# Substitutions in a nanobody against an AraC-type domain

The target is an AraC-type arabinose-binding/dimerisation domain-containing protein from Bacillales.

Target sequence: MTIIPIQAMLEEKTKHIGKLGSIAGADILNIQLRAGEKIPEHHADNEVLIIVQFGEVRFLVEGVEEILTQDTILTLKPSEKHSLEAITNVRVIVIKLK

Starting nanobody, numbered sequentially: QVQLVETGGGLVQPGGSLRLSCTASGFTSSNYIMNWVRQAPGKGLEWLSGIRYDGTTTSYADSVKGRFTISRDNAKNTLYLQMNSLQPDDTAVYFCARSDPENDPGDIDGMDDWGQGTQVTVSS

Computed backbone of the complex, before any changes:
Amino acid sequence: MTIIPIQAMLEEKTKHIGKLGSIAGADILNIQLRAGEKIPEHHADNEVLIIVQFGEVRFLVEGVEEILTQDTILTLKPSEKHSLEAITNVRVIVIKLK
Amino acid sequence: QVQLVETGGGLVQPGGSLRLSCTASGFTSSNYIMNWVRQAPGKGLEWLSGIRYDGTTTSYADSVKGRFTISRDNAKNTLYLQMNSLQPDDTAVYFCARSDPENDPGDIDGMDDWGQGTQVTVSS
């Protein structure tokens, strides 16, 4: 059993992407954004799951806009280009499948 | 505001050399992993090299090892890529990008800020 603590990272910066850890078959990343901050368009080489811990974030995936909250899970296939913009202050967990 | 600005791209003949620069503002680059990444026409992103915040720990993709050298000047908040023995398949847009030290080197998904890119074309 392992507990991975998630620290608030936005006291001195407005945008943070950090690796929290790994388990067999996955890396776990955390994205923290102040409202209005963006991560520009890219794609991952891996399938990913996107889980919102709190807040609202706008994803643009292959030209389609989706708004995520804690009530949603987004999955992305390796070739899908995406960008995101925080609507509110947001904390997002990214599970990157190996 | 975080900004990364690449310069030094251009047209060069096969076998030639170029030095790229990336000037950082809005943050202290010595607190981050700094990276060079390229994108050839019609291809995905390819990580090339990274330098850790201590300025001495460097890493390279096999495709450029021995030909490319990453370095930094902390006083100027500037990252460099010396590219030697350039060939036509080195033609690409070259980006600098930063990543937090807790990310793995070379993990493009951990890069949170990117420059606009500079074009390098290797052609006779």

All structures and binding changes here are computational predictions, not measurements.

## 1. N103L

The binder's Asn103, in CDR3, hydrogen-bonds to the backbone of target Ile17 and Lys19 and rests against Gly18. What happens with leucine here?

Prediction: Predicted affinity decreases sharply, with no reliable binding pose, so the starting design remains the incumbent. Leucine's side chain cannot form hydrogen bonds, which probably costs an anchor on this target strand.

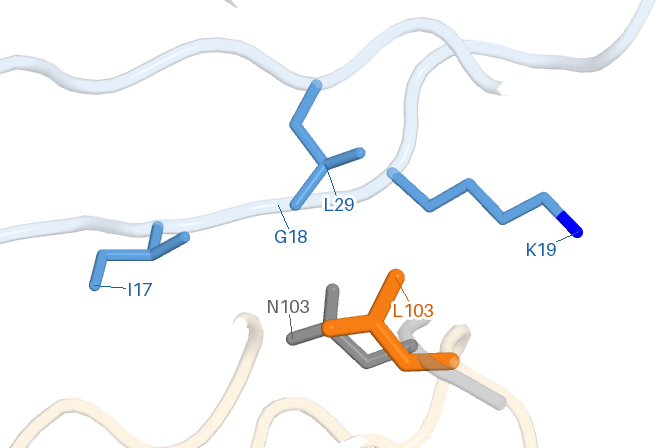
N103L overlaid on the incumbent's pose, with the old side chain gray, the new one orange, and target Ile17, Gly18 and Lys19 blue. In every panel, a dashed line is a polar contact in that particular model; some don't hold up in repeat predictions, and the text doesn't count them.

## 2. R98E and D109E

In CDR3, Arg98 grazes target Lys15, while Asp109 contacts target Ala44 and forms a salt bridge with Lys96. How does glutamate at both positions fare?

Prediction: The calculation strongly disfavors the pair and cannot place the binder reliably. Either the charge reversal or the longer acid could be responsible.

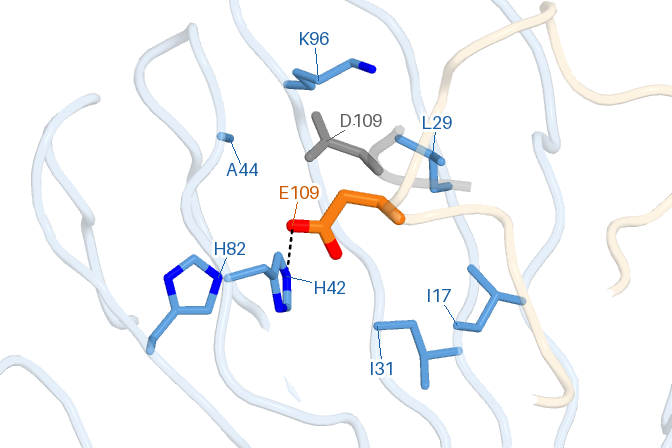
D109E among target residues including Ala44, His82 and Lys96.

## 3. G110K

The binder's Gly110, in CDR3, only brushes target Ile17. What does adding a lysine side chain do?

Prediction: This variant is predicted to bind much worse, and its placement is uncertain. The loop may need glycine's small size or flexibility.

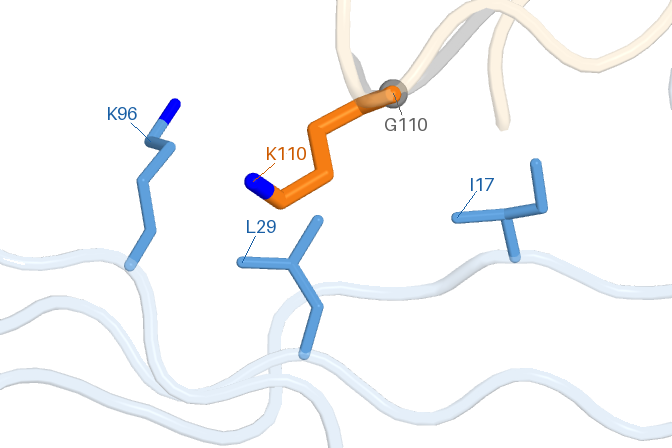
G110K overlaid on the incumbent's pose, with target Ile17, Leu29 and Lys96.

## 4. D112N

Asp112 in CDR3 makes a backbone hydrogen bond with target Lys15 and lies against both it and Ile17. Does swapping acid for amide matter?

Prediction: The substitution is predicted to be highly deleterious, leaving no dependable pose. Asparagine could keep a backbone bond, so losing negative charge near the target's lysines is a plausible cause.

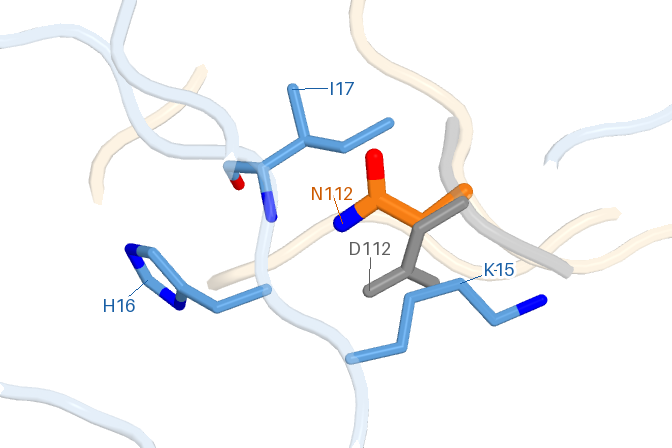
D112N overlaid on the incumbent's pose, with target Lys15, His16 and Ile17.

## 5. I108L

The binder's Ile108, in CDR3, makes no consistent target contact. How does its isomer leucine compare?

Prediction: Predicted affinity increases, and this variant becomes the incumbent. Leu108 also lacks a consistent partner, so the contacts do not explain the gain.

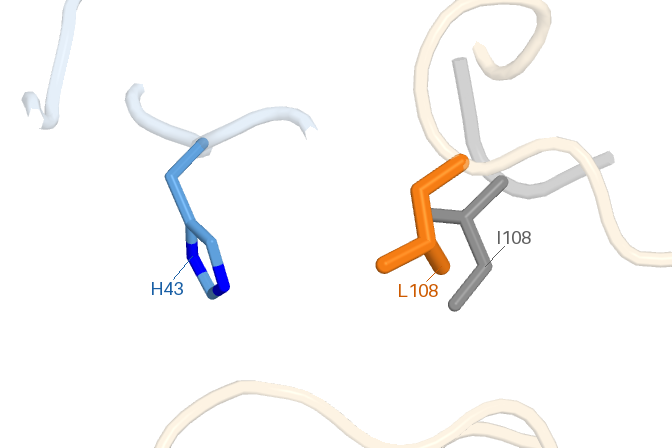
I108L with target His43.

## 6. Y32R and D113K

Tyr32 in CDR1 lightly touches target Lys13, and Asp113 in CDR3 forms a salt bridge with target Lys15. What follows when both become positively charged?

Prediction: The modelled interface deteriorates severely, with no convincing pose. Repulsion from the target's lysines is likely, though the two substitutions' effects cannot be separated.

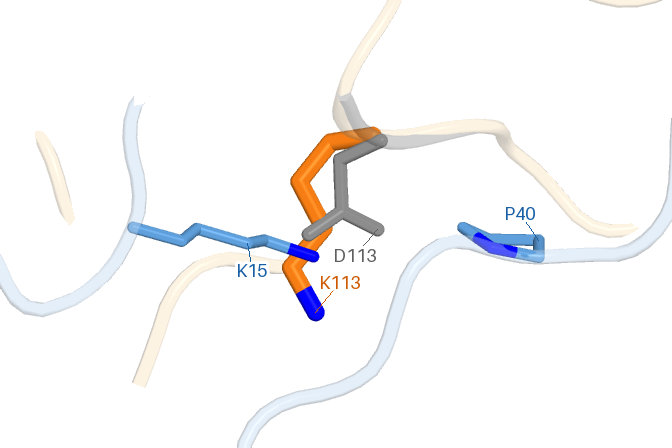
D113K overlaid on the incumbent's pose, with target Lys15 and Pro40.

## 7. D104I

Asp104 in CDR3 lies against target Lys19 in a salt bridge, but also sits near the target's like-charged Asp27. How does uncharged isoleucine shift the balance?

Prediction: Predicted affinity decreases greatly, and the pose becomes uncertain. Losing the salt bridge may outweigh any relief from repulsion.

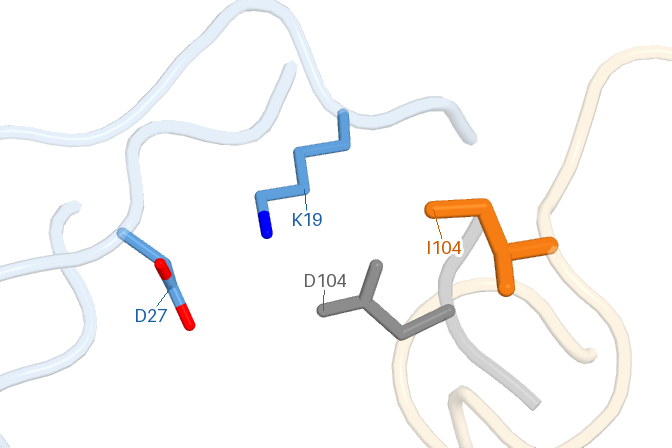
D104I with target Lys19 and Asp27.

## 8. D109K and D112N

The binder's Asp109 pairs with target Lys96, while its Asp112 touches target Ile17 and makes a backbone hydrogen bond with Lys15. What if they become lysine and asparagine?

Prediction: The combination is heavily disfavored by the calculation and yields no trustworthy pose. Lysine may repel target Lys96, but D112N was already damaging alone.

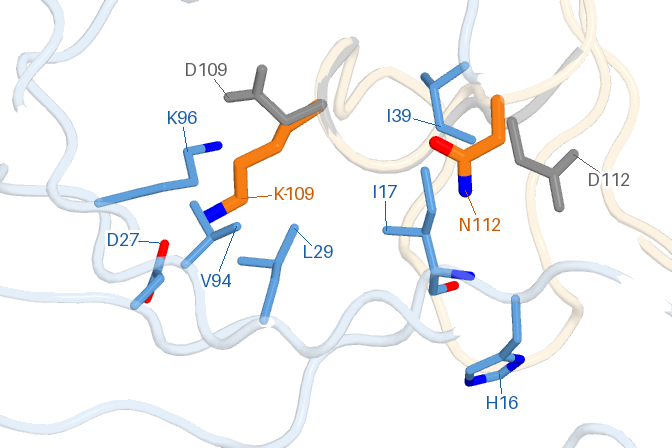
D109K and D112N overlaid on the incumbent's pose, with target residues including Ile17 and Lys96.

## 9. N103V and M111I

In CDR3, Asn103 hydrogen-bonds to the target backbone at Ile17 and Lys19, and Met111 skims target Ile17 and Ile39. How do two branched hydrophobic residues fare?

Prediction: The variant is predicted to bind far worse and has no well-defined pose. Valine, like leucine, lacks asparagine's hydrogen-bonding amide, although M111I may also contribute.

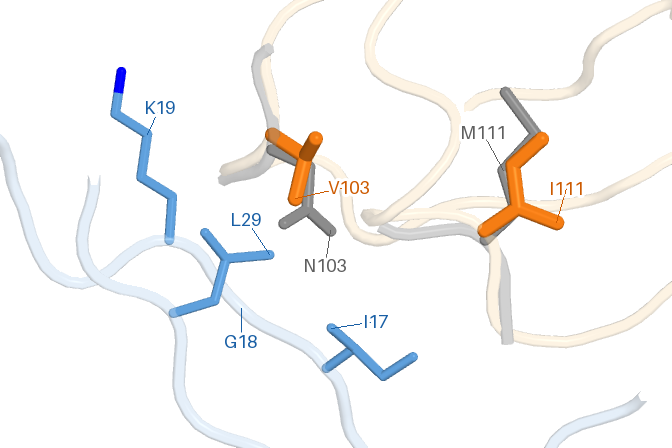
N103V and M111I overlaid on the incumbent's pose, with target Ile17, Gly18, Lys19 and Leu29.

## 10. D109R

The binder's Asp109 touches target Ala44 and forms a salt bridge with Lys96. What does arginine do here?

Prediction: Arginine is predicted to be strongly deleterious, and the binder's position is unresolved. An attraction to target Lys96 probably turns into repulsion.

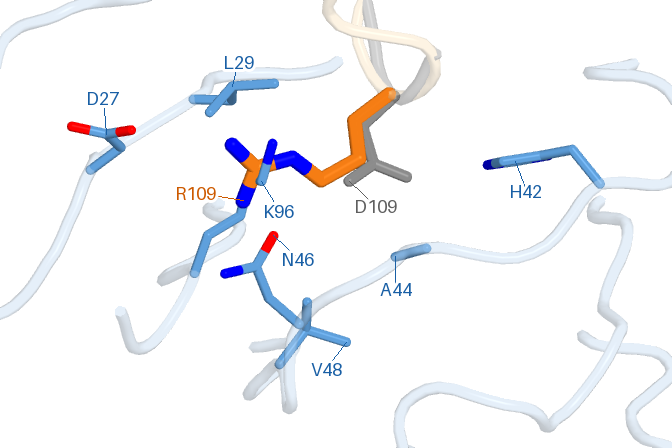
D109R overlaid on the incumbent's pose, with target residues including Ala44, Val48 and Lys96.

## 11. D109W

The incumbent still has Asp109 against target Ala44 and Lys96. What does tryptophan do here?

Prediction: The modelled interface improves, and D109W joins I108L in the incumbent. Trp109 gives up the salt bridge but still touches target Ala44 and Lys96, and now reaches Val48, Ile50, Leu76, His82 and Val94. Filling this largely hydrophobic pocket probably more than repays the lost charge pair. Elsewhere, framework Leu45 gains a backbone hydrogen bond with target His43, and framework Trp114 meets target His42.

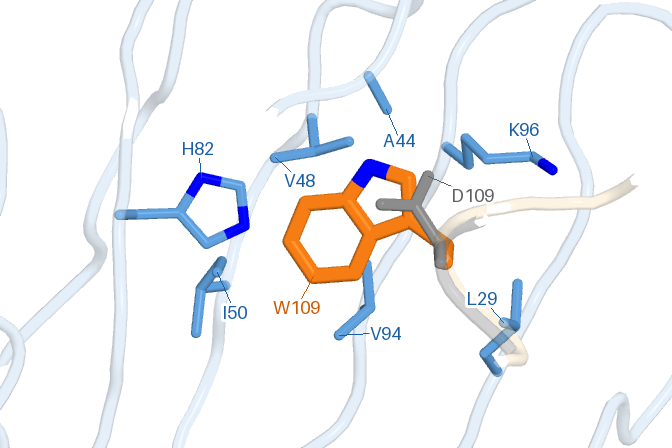
D109W among target residues including Val48, Ile50, His82, Val94 and Lys96.

## 12. W109L

The binder's Trp109 occupies the pocket around target Val48, Ile50 and Val94. How does a smaller hydrophobic side chain compare?

Prediction: Predicted affinity decreases steeply, and no reliable pose emerges. Hydrophobicity alone seems insufficient, since leucine lacks the reach and broad face of tryptophan's rings.

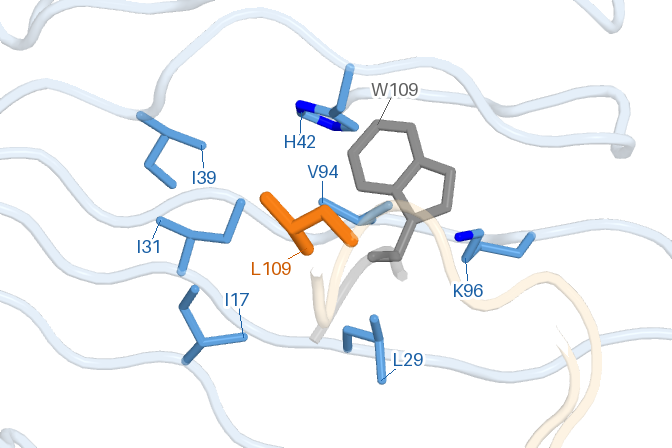
W109L among target residues including Ile31, Val94 and Lys96.

## 13. G110F and D112Y

The binder's Gly110 grazes target Ile17 and Leu29, while its Asp112 contacts target Ile17 and makes a backbone hydrogen bond with Lys15. What comes of two aromatic replacements?

Prediction: The calculation strongly disfavors this variant. Phe110 rests on target Ile17, Lys19 and Leu29, and Tyr112 keeps aspartate's contacts. However, binder Leu45 loses its bond to target His43, and binder Glu102 and Asp104 lose packing against target Gly18 and Lys19, respectively. The added bulk may displace the loop, and the lost charge may also matter.

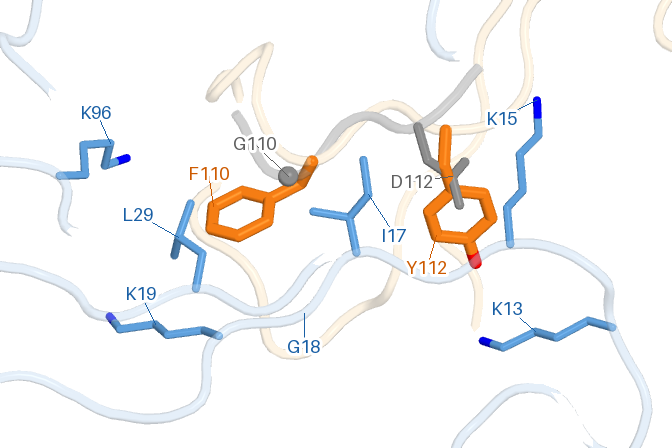
G110F and D112Y with target residues including Lys15, Ile17, Lys19 and Leu29.

## 14. D104E

The binder's Asp104 pairs with target Lys19, close to target Asp27. What changes when the acid is one carbon longer?

Prediction: The variant is predicted to bind much worse. Glu104 keeps the packing and salt bridge with target Lys19 and is no longer close to Asp27, so the contacts do not account for the loss.

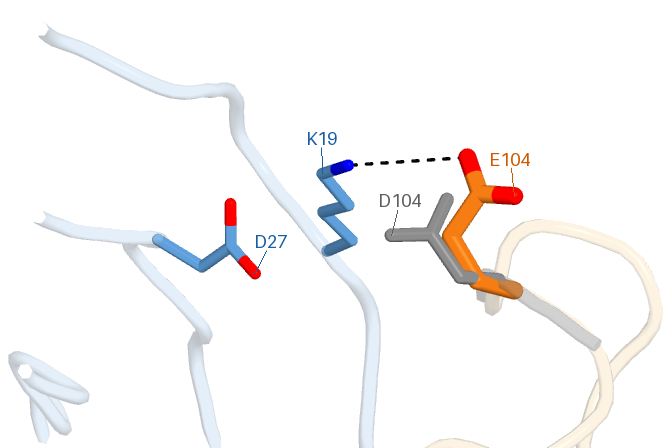
D104E with target Lys19 and Asp27.

## 15. S29F and D100E

Ser29 in CDR1 has no regular target partner, while Asp100 in CDR3 forms a salt bridge with target Lys13 and leans on His16. How do phenylalanine and glutamate fare?

Prediction: Together they are predicted to be beneficial, and both enter the incumbent. Glu100 keeps the old contacts and adds a hydrogen bond to target His16, while Phe29 finds no steady partner. Binder Glu102 gains contact with target Lys19, and binder Trp114 leaves target His42. Glutamate's reach may help, but neither substitution is tested alone.

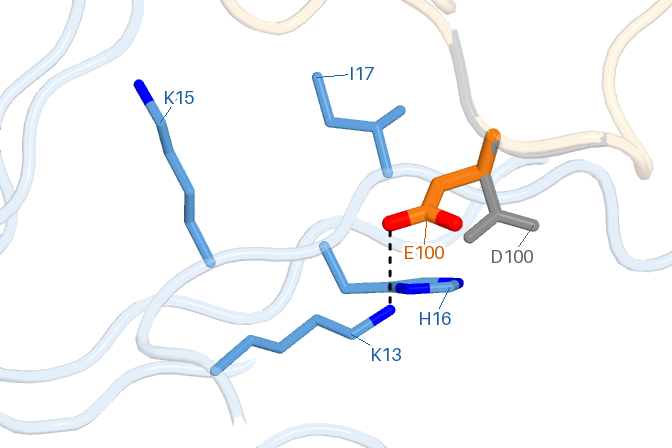
D100E with target Lys13, Lys15, His16 and Ile17.

## 16. N103G

The binder's Asn103 still touches target Gly18 and hydrogen-bonds to the backbone on either side. What does removing its side chain do?

Prediction: The modelled interface deteriorates badly, leaving the pose in doubt. As with leucine and valine, the missing amide is the likely cause.

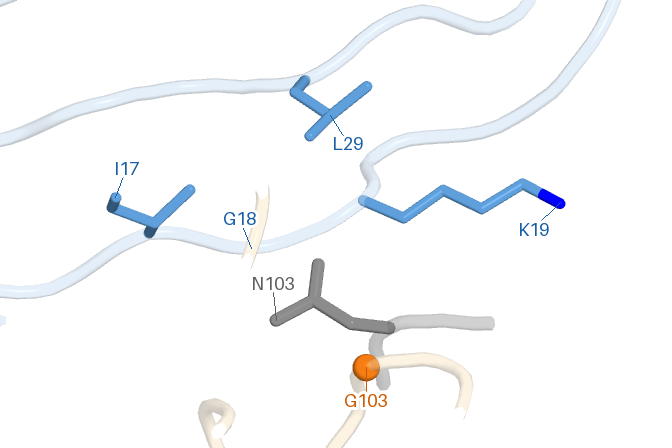
N103G overlaid on the incumbent's pose, with target Ile17, Gly18 and Lys19.

## What this target wants from a binder

The best design carries S29F, D100E, I108L and D109W. It is predicted to bind far better than the start, with moderate confidence in the modelled interface.

Final sequence: QVQLVETGGGLVQPGGSLRLSCTASGFTFSNYIMNWVRQAPGKGLEWLSGIRYDGTTTSYADSVKGRFTISRDNAKNTLYLQMNSLQPDDTAVYFCARSEPENDPGDLWGMDDWGQGTQVTVSS

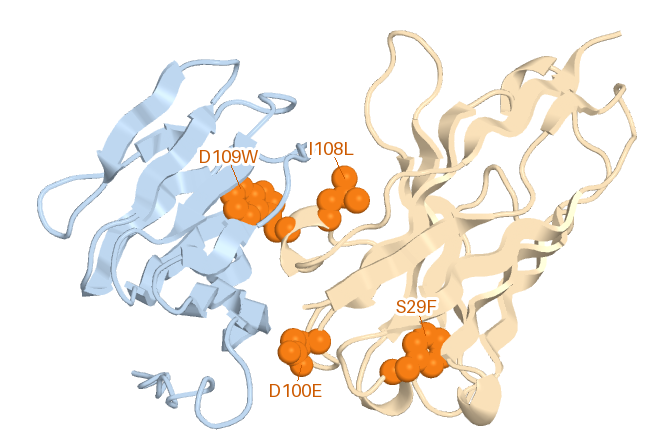
The final complex, with the target pale blue, the binder pale orange and side chains that differ from the start as orange spheres.

The predictions favor an acidic CDR3 facing the target's lysines: binder Glu100, Asp104, Asp107 and Asp113 pair with target Lys13, Lys19, Lys96 and Lys15, respectively. Hydrogen bonds from binder Glu102, Asn103 and Asp112 hold the target strand running from Lys15 to Lys19, and every variant that replaces Asn103 or Asp112 is disfavored.

At binder position 109, the calculation prefers a large aromatic side chain. In the final model, Trp109 nestles among target Ile31, Val48, Ile50, Leu76, His82, Val94 and Lys96. Binder Leu45, Leu108 and Trp114 add contacts along the target loop from Pro40 to Ala44.

The predictions argue against positive charge or leucine at binder position 109, and against replacing Asp104, even with glutamate. They also suggest keeping Gly110 small and avoiding new positive charges near the target's lysines.